Designing a nanobody against a gammaproteobacterial RNA helicase

The nanobody covers a patch of short helical stretches and loops on an RNA helicase from Gammaproteobacteria, possibly represented here by a single domain. The surface is rich in charged side chains, with a proline, a leucine and tyrosines among them. All structures and binding effects described here are computed predictions, not measurements.

Target sequence: MDPRLARMVLEAQKHGCVREAMIITSALSIQDPRERPMDKQQASDEKHRRFHDKESDFLAFVNLWNYLGEQQKALSSNQFRRQCRVDFLNYLRVREWQDIYTQLRQVVKELGIPVNSEPAEYREIHIALLTGLLSHIGMKDAEKQEYTGARNARFSIFPRLRVVQETTQVDHGC

Starting nanobody: DVQLQASGGGSVQAGGSLRLSCVASQNIERIYNMGWYRQVPGSQRERVALIEGSKTYYAGSVEGRFTISRDNAKNSIYLQMNNLKPEDSAVYYCRAHYGEYYWGQGTQVTVSS

Here is the predicted structure of the unmutated complex.
């Protein structure tokens, strides 16, 4: 297990947000499933507004995850794939996100770390992520540690900054 | 931008009931996350109840006594508070998330022994 992930999970446990931490770290391991086709930018932005958070892309990923869980529970596999297309979401990236989350959840279970059953508050989520996941980037203490920076990191760790991923080739998900 | 207007507070004897209402200025069908919070002077606001999609969550101190609900046709969420206790006395706030958090004005609930 990546040492940054292990530290993040332990910090999230202190703040009651292990579930949200797993969602977010799994999201940061894949390309952003939200698509913004050049010819449909306004339509996709409107669909994604329901997940958007002005100050935190971490919260946006949690909102998206919860929405997808509700849709998948309510819809057949074929209907869910079509709903992702309607929502301008890349179905294969959503599945990758879910697969990574499942693997992480299994590791957390084997470590005996309890997963919160109640949604955590925004403040606790951000404190845990700043402390654990990205501690080597944003540490405020005089402690000397080599920065191992998020490899492929395409995110900001500060609560008021958006996490922005570079857009790769758009797959329209059909 | 969502404006929230909370109402329904008042004074009641212990064991009584109140129903809080929160009316939104926009169609709440698009709002995935809405809840009720309360604050006693000198303390931080605490979450009392939350609707997140189709799921509801309650603080342990109110579970079984309080019920959160929504009525999309009236752009409203409600908090039904039964079997009220003196420790439920607080200012109650509704909150919604749509791009950012929006708070209603507080409504005072006072429960006498």
């Amino acid at each position: 297990m990546d040492p940054r992930l292990a530290r993040m999970v332990l910090e999230a446990q202190k703040h009651g947000c292990v579930r949200e931490a797993m969602i977010i770290t799994s999201a940061l391991s894949i390309q952003d499933p939200r698509e913004r086709p050049m010819d449909k930018q306004q339509a996709s932005d409107e669909k994604h507004r329901r997940f958007h958070d002005k100050e935190s892309d971490f919260l946006a990923f949690v909102n998206l995850w919860n929405y997808l869980g509700e849709q998948q529970k309510a819809l057949s596999s074929n209907q869910f794939r079509r709903q992702c297309r309607v929502d301008f979401l890349n179905y294969l990236r959503v599945r990758e996100w879910q697969d990574i989350y499942t693997q992480l959840r299994q590791v957390v279970k084997e470590l005996g770390i309890p997963v919160n059953s109640e949604p955590a508050e925004y403040r606790e989520i951000h404190i845990a992520l700043l402390t654990g996941l990205l501690s080597h980037i944003g540490m405020k203490d005089a402690e000397k540690q080599e920065y191992t920076g998020a490899r492929n990191a395409r995110f900001s760790i500060f609560p008021r900054l958006r996490v922005v991923q570079e857009t790769t080739q758009v797959d329209h998900g059909c | 931008d969502v404006q929230l207007q909370a109402s329904g507070g008042g004074s009641v004897q212990a064991g009584g009931s109140l129903r809080l209402s929160c009316v939104a200025s926009q169609n709440i069908e698009r709002i995935y996350n809405m809840g009720w919070y309360r604050q006693v002077p000198g303390s931080q606001r605490e979450r009392v109840a939350l609707i997140e999609g189709s799921k509801t969550y309650y603080a342990g101190s109110v579970e079984g006594r309080f019920t959160i609900s929504r009525d999309n046709a009236k752009n409203s969420i409600y908090l039904q508070m039964n079997n009220l206790k003196p420790e439920d006395s607080a200012v109650y706030y509704c909150r919604a998330h749509y791009g950012e958090y929006y708070w209603g004005q507080g409504t005072q609930v006072t429960v006498s022994s």

Numbering runs sequentially along each chain, without an antibody scheme. Substitutions are always in the binder, and each candidate is built from and compared with the current lead, initially the starting nanobody.

Candidate 1 combines Tyr32Arg in CDR1, Lys55Phe in CDR2 and Gly99Leu in CDR3. Tyr32 rests on target Asn66 and Tyr67 and hydrogen-bonds to their backbone, Lys55 grazes target Glu70, and Gly99 makes a backbone hydrogen bond with target Lys54. Predicted affinity decreases sharply. Arg32 pairs with target Glu70, Phe55 meets target Lys73, and Leu99 reaches target His52. These gains may not offset the lost Tyr32 hydrogen bonding and CDR3's lost packing on target Leu59.

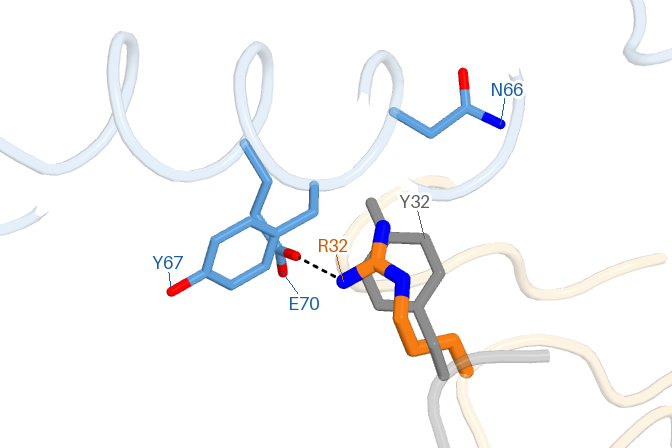
Tyr32Arg near target Asn66, Tyr67 and Glu70, with the old side chain gray, the new one orange and target residues blue. Each close-up shows one of several predicted models, with close polar atoms joined by dashes; some don't hold up in repeat predictions, and the text doesn't count them.

Candidate 2 carries Glu52Pro and Tyr57Val in CDR2, with Arg95Lys in CDR3. Glu52 hydrogen-bonds to target Asn66 and touches Pro119, Tyr57 lies against target Glu118 and Pro119, and Arg95 forms a salt bridge with target Glu121. The modelled interface deteriorates badly, leaving no reliable binding position. Proline lacks a polar tip, and valine and lysine have less reach, so any of them could contribute.

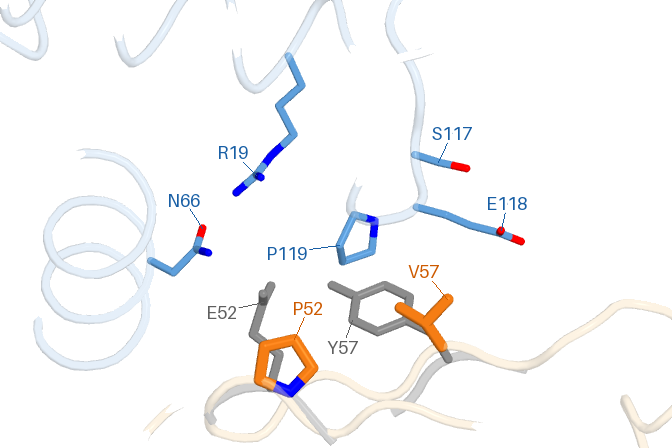
Tyr57Val and Glu52Pro near target Asn66, Glu118 and Pro119.

Candidate 3 brings together Glu52Ile, Tyr58Glu and Tyr98Asn. Glu52 bonds to target Asn66, Tyr58 in CDR2 brushes target Glu118, and Tyr98 in CDR3 leans on target Arg49. The decrease in predicted affinity is large, and the binder's placement is uncertain. Lost hydrogen bonding, lost aromatic packing and a new acid near target Glu118 are all possible causes.

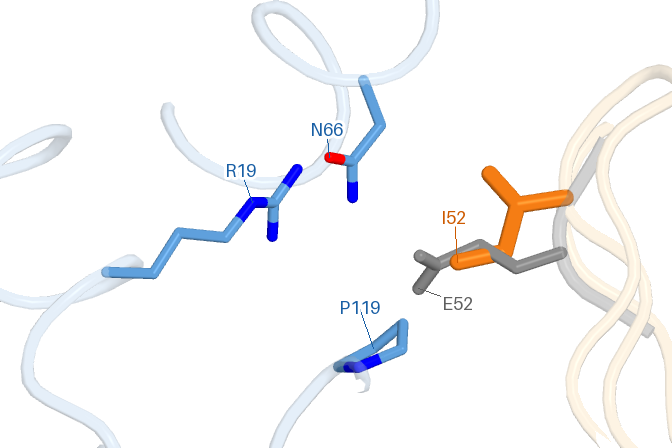
Glu52Ile beside target Arg19, Asn66 and Pro119.

Candidate 4 makes only Glu52Gln, neutralizing the side chain that touches target Asn66 and Pro119. Predicted affinity decreases. Gln52 stays on the proline but gives up the hydrogen bond, and binder Tyr101 leaves target Leu59. In this setting, those losses seem to outweigh new bonds from binder Arg30 and Tyr98 to target Glu46.

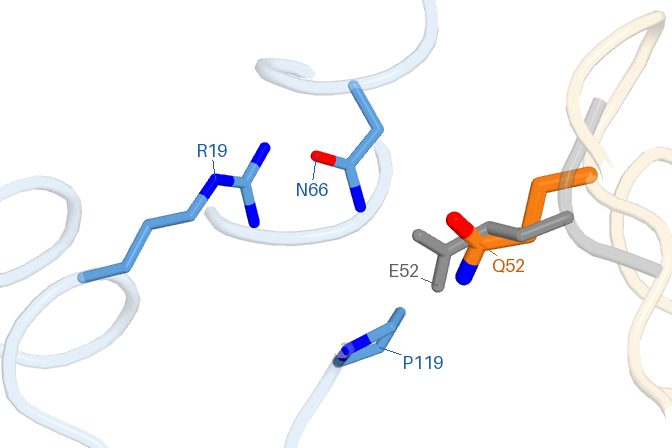
Glu52Gln beside target Arg19, Asn66 and Pro119.

Candidate 5, Glu52Asp, shortens that same neighbor of target Asn66 and Pro119 while keeping its charge. The modelled interface improves, making this the current lead. Asp52 retains the hydrogen bond but leaves the proline, while binder Tyr32 moves from target Asn66 and Tyr67 to Arg50. The shorter acid may hold its bond with less strain, though the contacts do not clearly explain the gain.

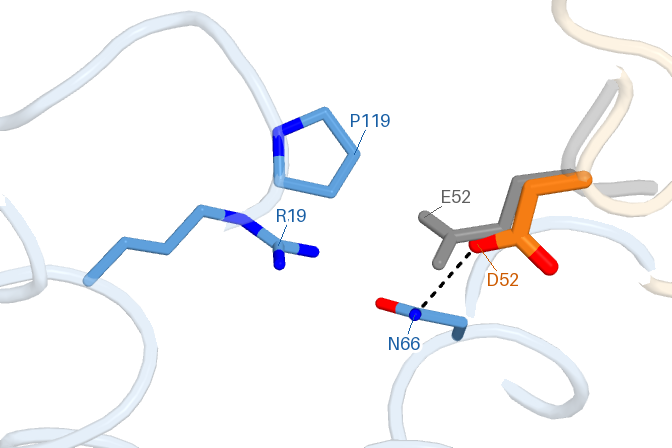
Glu52Asp beside target Arg19, Asn66 and Pro119.

Candidate 6 joins Tyr32Glu, Asp52Glu and Ser54Asn. Tyr32 now rests on target Arg50, while Asp52 and Ser54 in CDR2 hydrogen-bond to target Asn66 and Glu70 respectively. Predicted affinity decreases steeply, and no dependable arrangement of the complex emerges. Undoing the previous gain probably costs something, but the substitutions cannot be judged separately.

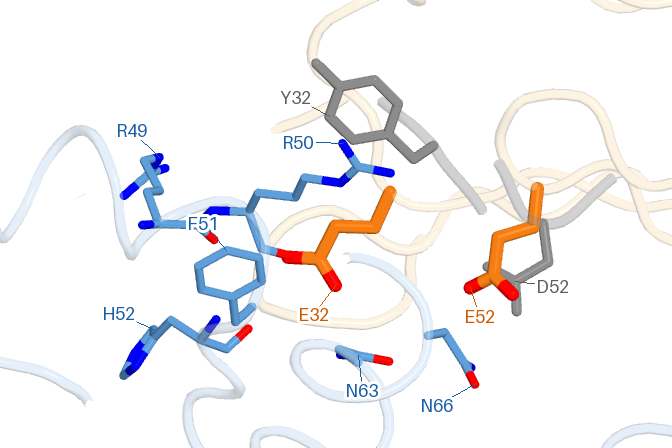
Tyr32Glu and Asp52Glu, overlaid on the earlier pose, near target Arg50, Asn63 and Asn66.

Candidate 7 makes Tyr32Asp alone, exchanging the ring on target Arg50 for a short acid. The modelled interface deteriorates severely, with no trustworthy placement. An acid should complement arginine, but that is apparently not enough in this sequence, and there are no reliable contacts to show why.

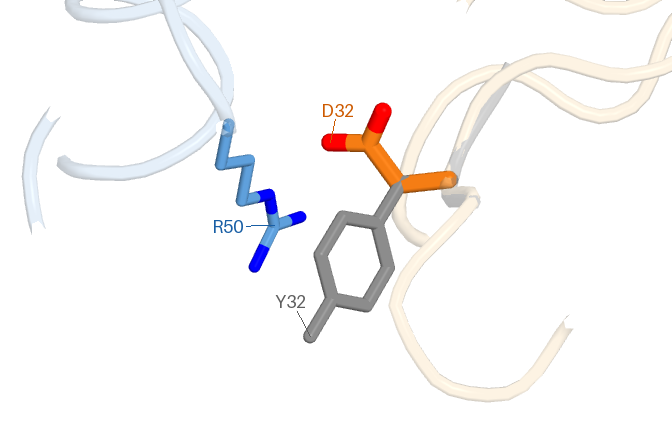
Tyr32Asp, overlaid on the earlier pose, beside target Arg50.

Candidate 8 combines Ile31Phe, Tyr32Asp and Asp52Gln. Ile31 in CDR1 has no consistent target contact, Tyr32 touches target Arg50, and Asp52 bonds to target Asn66. Predicted affinity increases, and this becomes the current lead. Asp32 forms a salt bridge with target Arg50, which also bonds to the backbone of binder Arg30. Gln52 sits on target Pro119, while Phe31 makes no lasting contact. Asp32 and Gln52 each fared poorly when introduced alone, so context matters. Perhaps Phe31 reshapes CDR1, or neutralizing position 52 offsets the added acid, but neither idea is isolated.

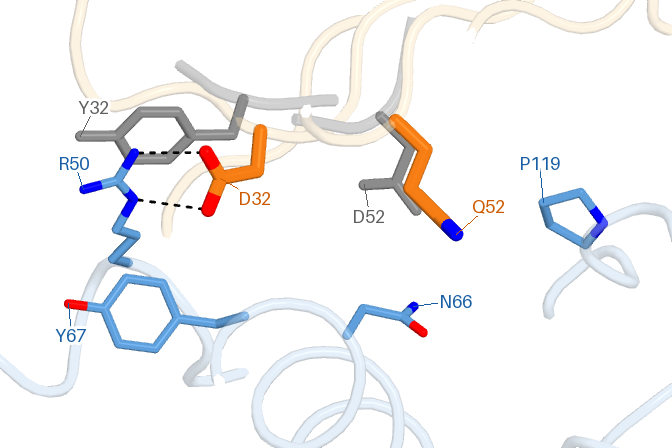
Asp52Gln and Tyr32Asp near target Arg50, Asn66, Tyr67 and Pro119.

Candidate 9, Arg30Ile, replaces a CDR1 residue that pairs with target Glu46 and bonds through its backbone to target Arg50. A large decrease in predicted affinity follows. Ile30 scarcely reaches the arginine, Asp32 loses its salt bridge, and binder His97 stops packing on target Asp53. A branched, nonpolar residue may leave CDR1 poorly arranged around target Arg50.

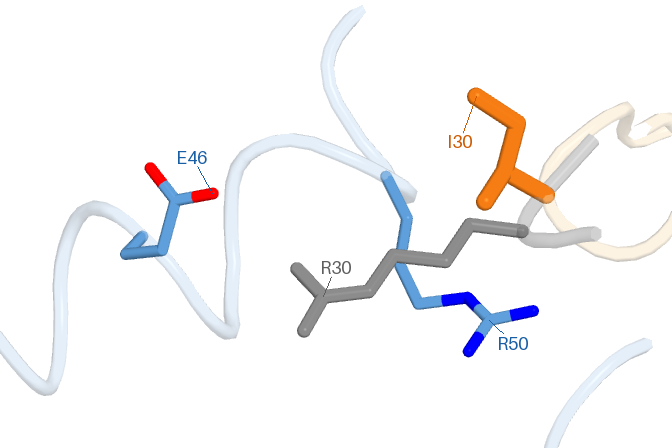
Arg30Ile beside target Glu46 and Arg50.

Candidate 10 carries Tyr58His, Tyr98Ser and Gly99Met. Tyr58 skims target Glu118, Tyr98 lies against target Arg49 and Arg50, and Gly99 bonds to the backbone of target Lys54. The modelled interface deteriorates markedly. His58 remains peripheral, Ser98 hardly meets target Arg50, and Met99 adds packing on target Arg49 and His52. CDR1's hold on the target also loosens. Losing the Tyr98 ring and crowding position 99 are both plausible causes.

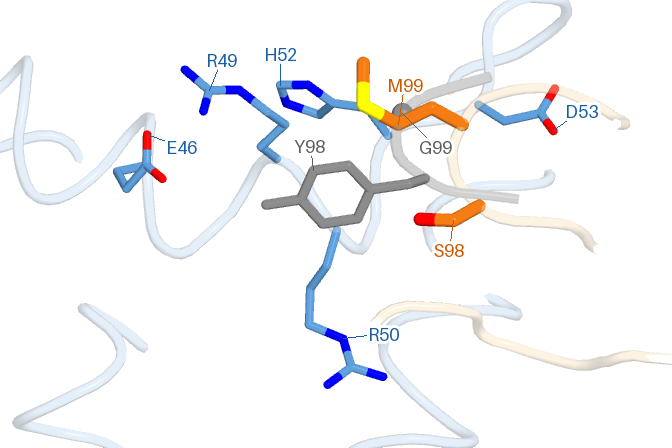
Gly99Met and Tyr98Ser near target Arg49, Arg50 and His52.

Candidate 11 is Tyr57Met, changing the ring that covers target Glu118 and Pro119. Predicted affinity decreases greatly. Met57 touches the same residues, but binder Asp32 and His97 lose packing on target Arg50 and Asp53. A flat ring probably seats on proline more firmly than a flexible chain does, steadying the wider interface.

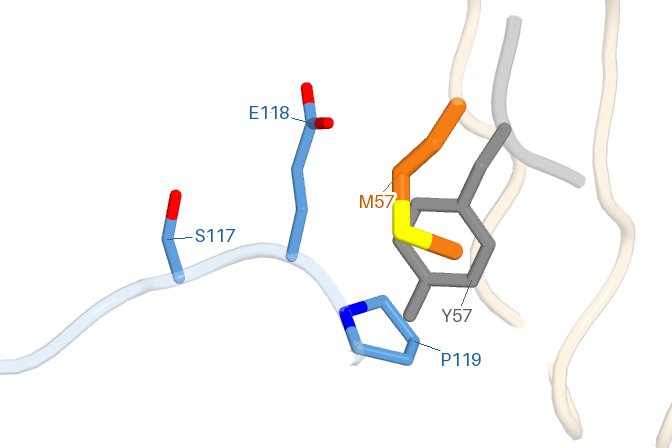
Tyr57Met beside target Ser117, Glu118 and Pro119.

Candidate 12, Arg30Asn, revisits the residue linked to target Glu46 and Arg50. The modelled interface improves, and the substitution joins the current lead. Asn30 hydrogen-bonds to target Arg50 and packs against it. The Glu46 salt bridge proves dispensable, as does binder Arg47's packing on target Glu121. A neutral amide likely suits this spot because it offers a polar partner without placing one positive charge beside another.

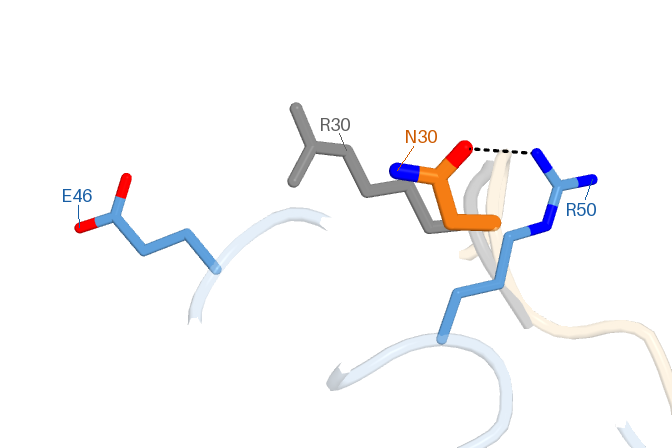
Arg30Asn beside target Glu46 and Arg50.

Candidate 13 isolates Gly99Leu, at the backbone link to target Lys54. The modelled interface deteriorates drastically, and the binder finds no convincing position. Leucine and methionine kept that link in earlier combinations, but those also fared badly. Glycine's small size or backbone freedom may help CDR3 fit this loop.

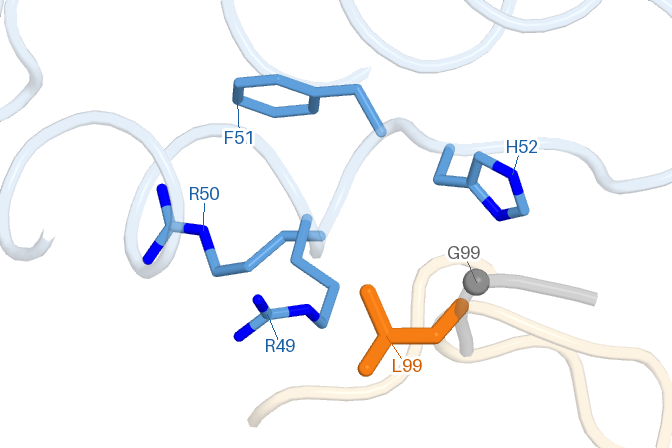
Gly99Leu near target Arg49, Arg50, Phe51 and His52.

Candidate 14 combines Asp32Glu, Gly53Asn and Tyr57Lys. Asp32 pairs with target Arg50, Gly53 in CDR2 just reaches target Glu70, and Tyr57 covers target Glu118 and Pro119. Predicted affinity decreases heavily, and the binder shifts. Glu32 keeps the salt bridge, Asn53 meets target Tyr67 and Glu70, and CDR3 gains hydrogen bonds. However, Lys57 finds no steady partner, and framework Tyr37 and Arg47 release target Glu121 and Glu118 respectively. Loosening this acidic loop probably outweighs the gains.

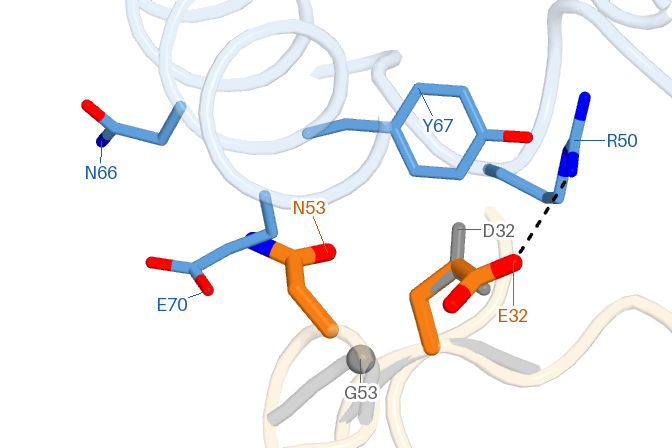
Asp32Glu and Gly53Asn near target Arg50, Tyr67 and Glu70, with the old binder overlaid on the new pose.

Candidate 15 makes Tyr57Glu, again changing the ring on target Glu118 and Pro119. Predicted affinity decreases sharply, with no settled binding position. Glutamate removes the aromatic surface and is probably repelled by the target's acidic loop.

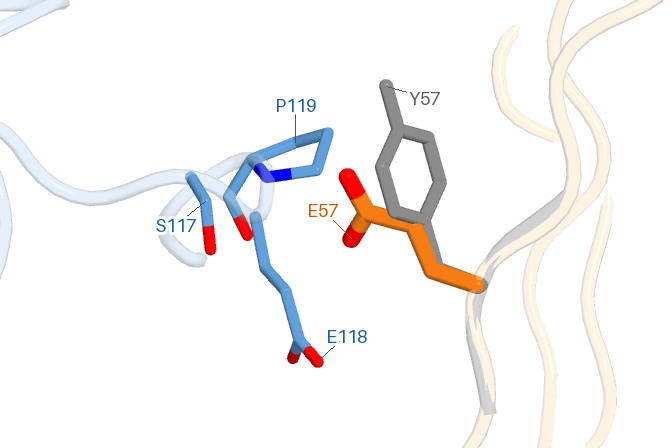
Tyr57Glu, overlaid on the earlier pose, near target Ser117, Glu118 and Pro119.

Candidate 16 carries Asn30Glu, Gln52Leu and Tyr98Glu. Asn30 bonds to target Arg50, Gln52 touches target Asn66 and Pro119, and Tyr98 rests on target Arg49 and Arg50. The modelled interface deteriorates greatly. Glu30 makes only glancing contact, Leu52 keeps just the proline, Glu98 disengages, and Asp32 loses its salt bridge. Extra acids may repel one another instead of engaging the arginines, though Leu52 could also contribute.

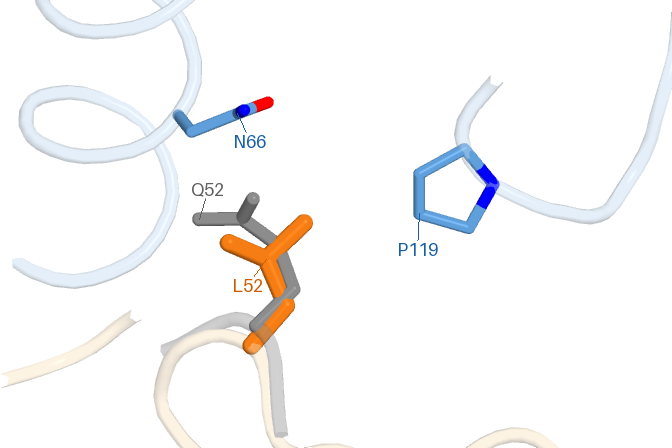
Gln52Leu beside target Asn66 and Pro119.

The best design overall is candidate 12, which differs from the start by Arg30Asn, Ile31Phe, Tyr32Asp and Glu52Gln. Its predicted affinity is far higher, and its interface is modelled with confidence.

Final nanobody: DVQLQASGGGSVQAGGSLRLSCVASQNIENFDNMGWYRQVPGSQRERVALIQGSKTYYAGSVEGRFTISRDNAKNSIYLQMNNLKPEDSAVYYCRAHYGEYYWGQGTQVTVSS

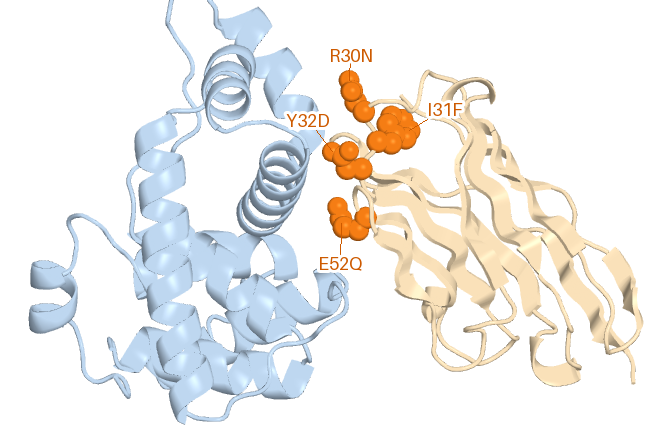
The final complex, with the target pale blue, the binder pale orange and side chains that differ from the start as orange spheres.

The predictions favor a binder that holds both the target's basic helix and its acidic loop. Target Arg50 is best served by a neutral amide at binder position 30 and a short acid at 32, with the Tyr98 ring covering both it and Arg49. That acid is favored only alongside Phe31 and Gln52. At position 52, between target Asn66 and Pro119, the preferred polar side chain depends on the rest of the sequence.

On the acidic loop, the models favor aromatic Tyr57 over target Glu118 and Pro119. They retain binder Leu50 on the proline, positive Arg47 against both Glu118 and Glu121, and Arg95 and Tyr37 bonded to Glu121. Binder Ser54 bonds to target Glu70, while in CDR3, His97 meets target Asp53, Gly99 and Glu100 hold target Lys54, and Tyr101 covers target Leu59 and Tyr122. Most of these supporting positions were never varied alone.

The predictions argue against a nonpolar branch at position 30, bulk at 99, and flexible or charged replacements for Tyr57. More tentatively, they disfavor losing the Tyr98 ring or crowding further acids around target Arg50.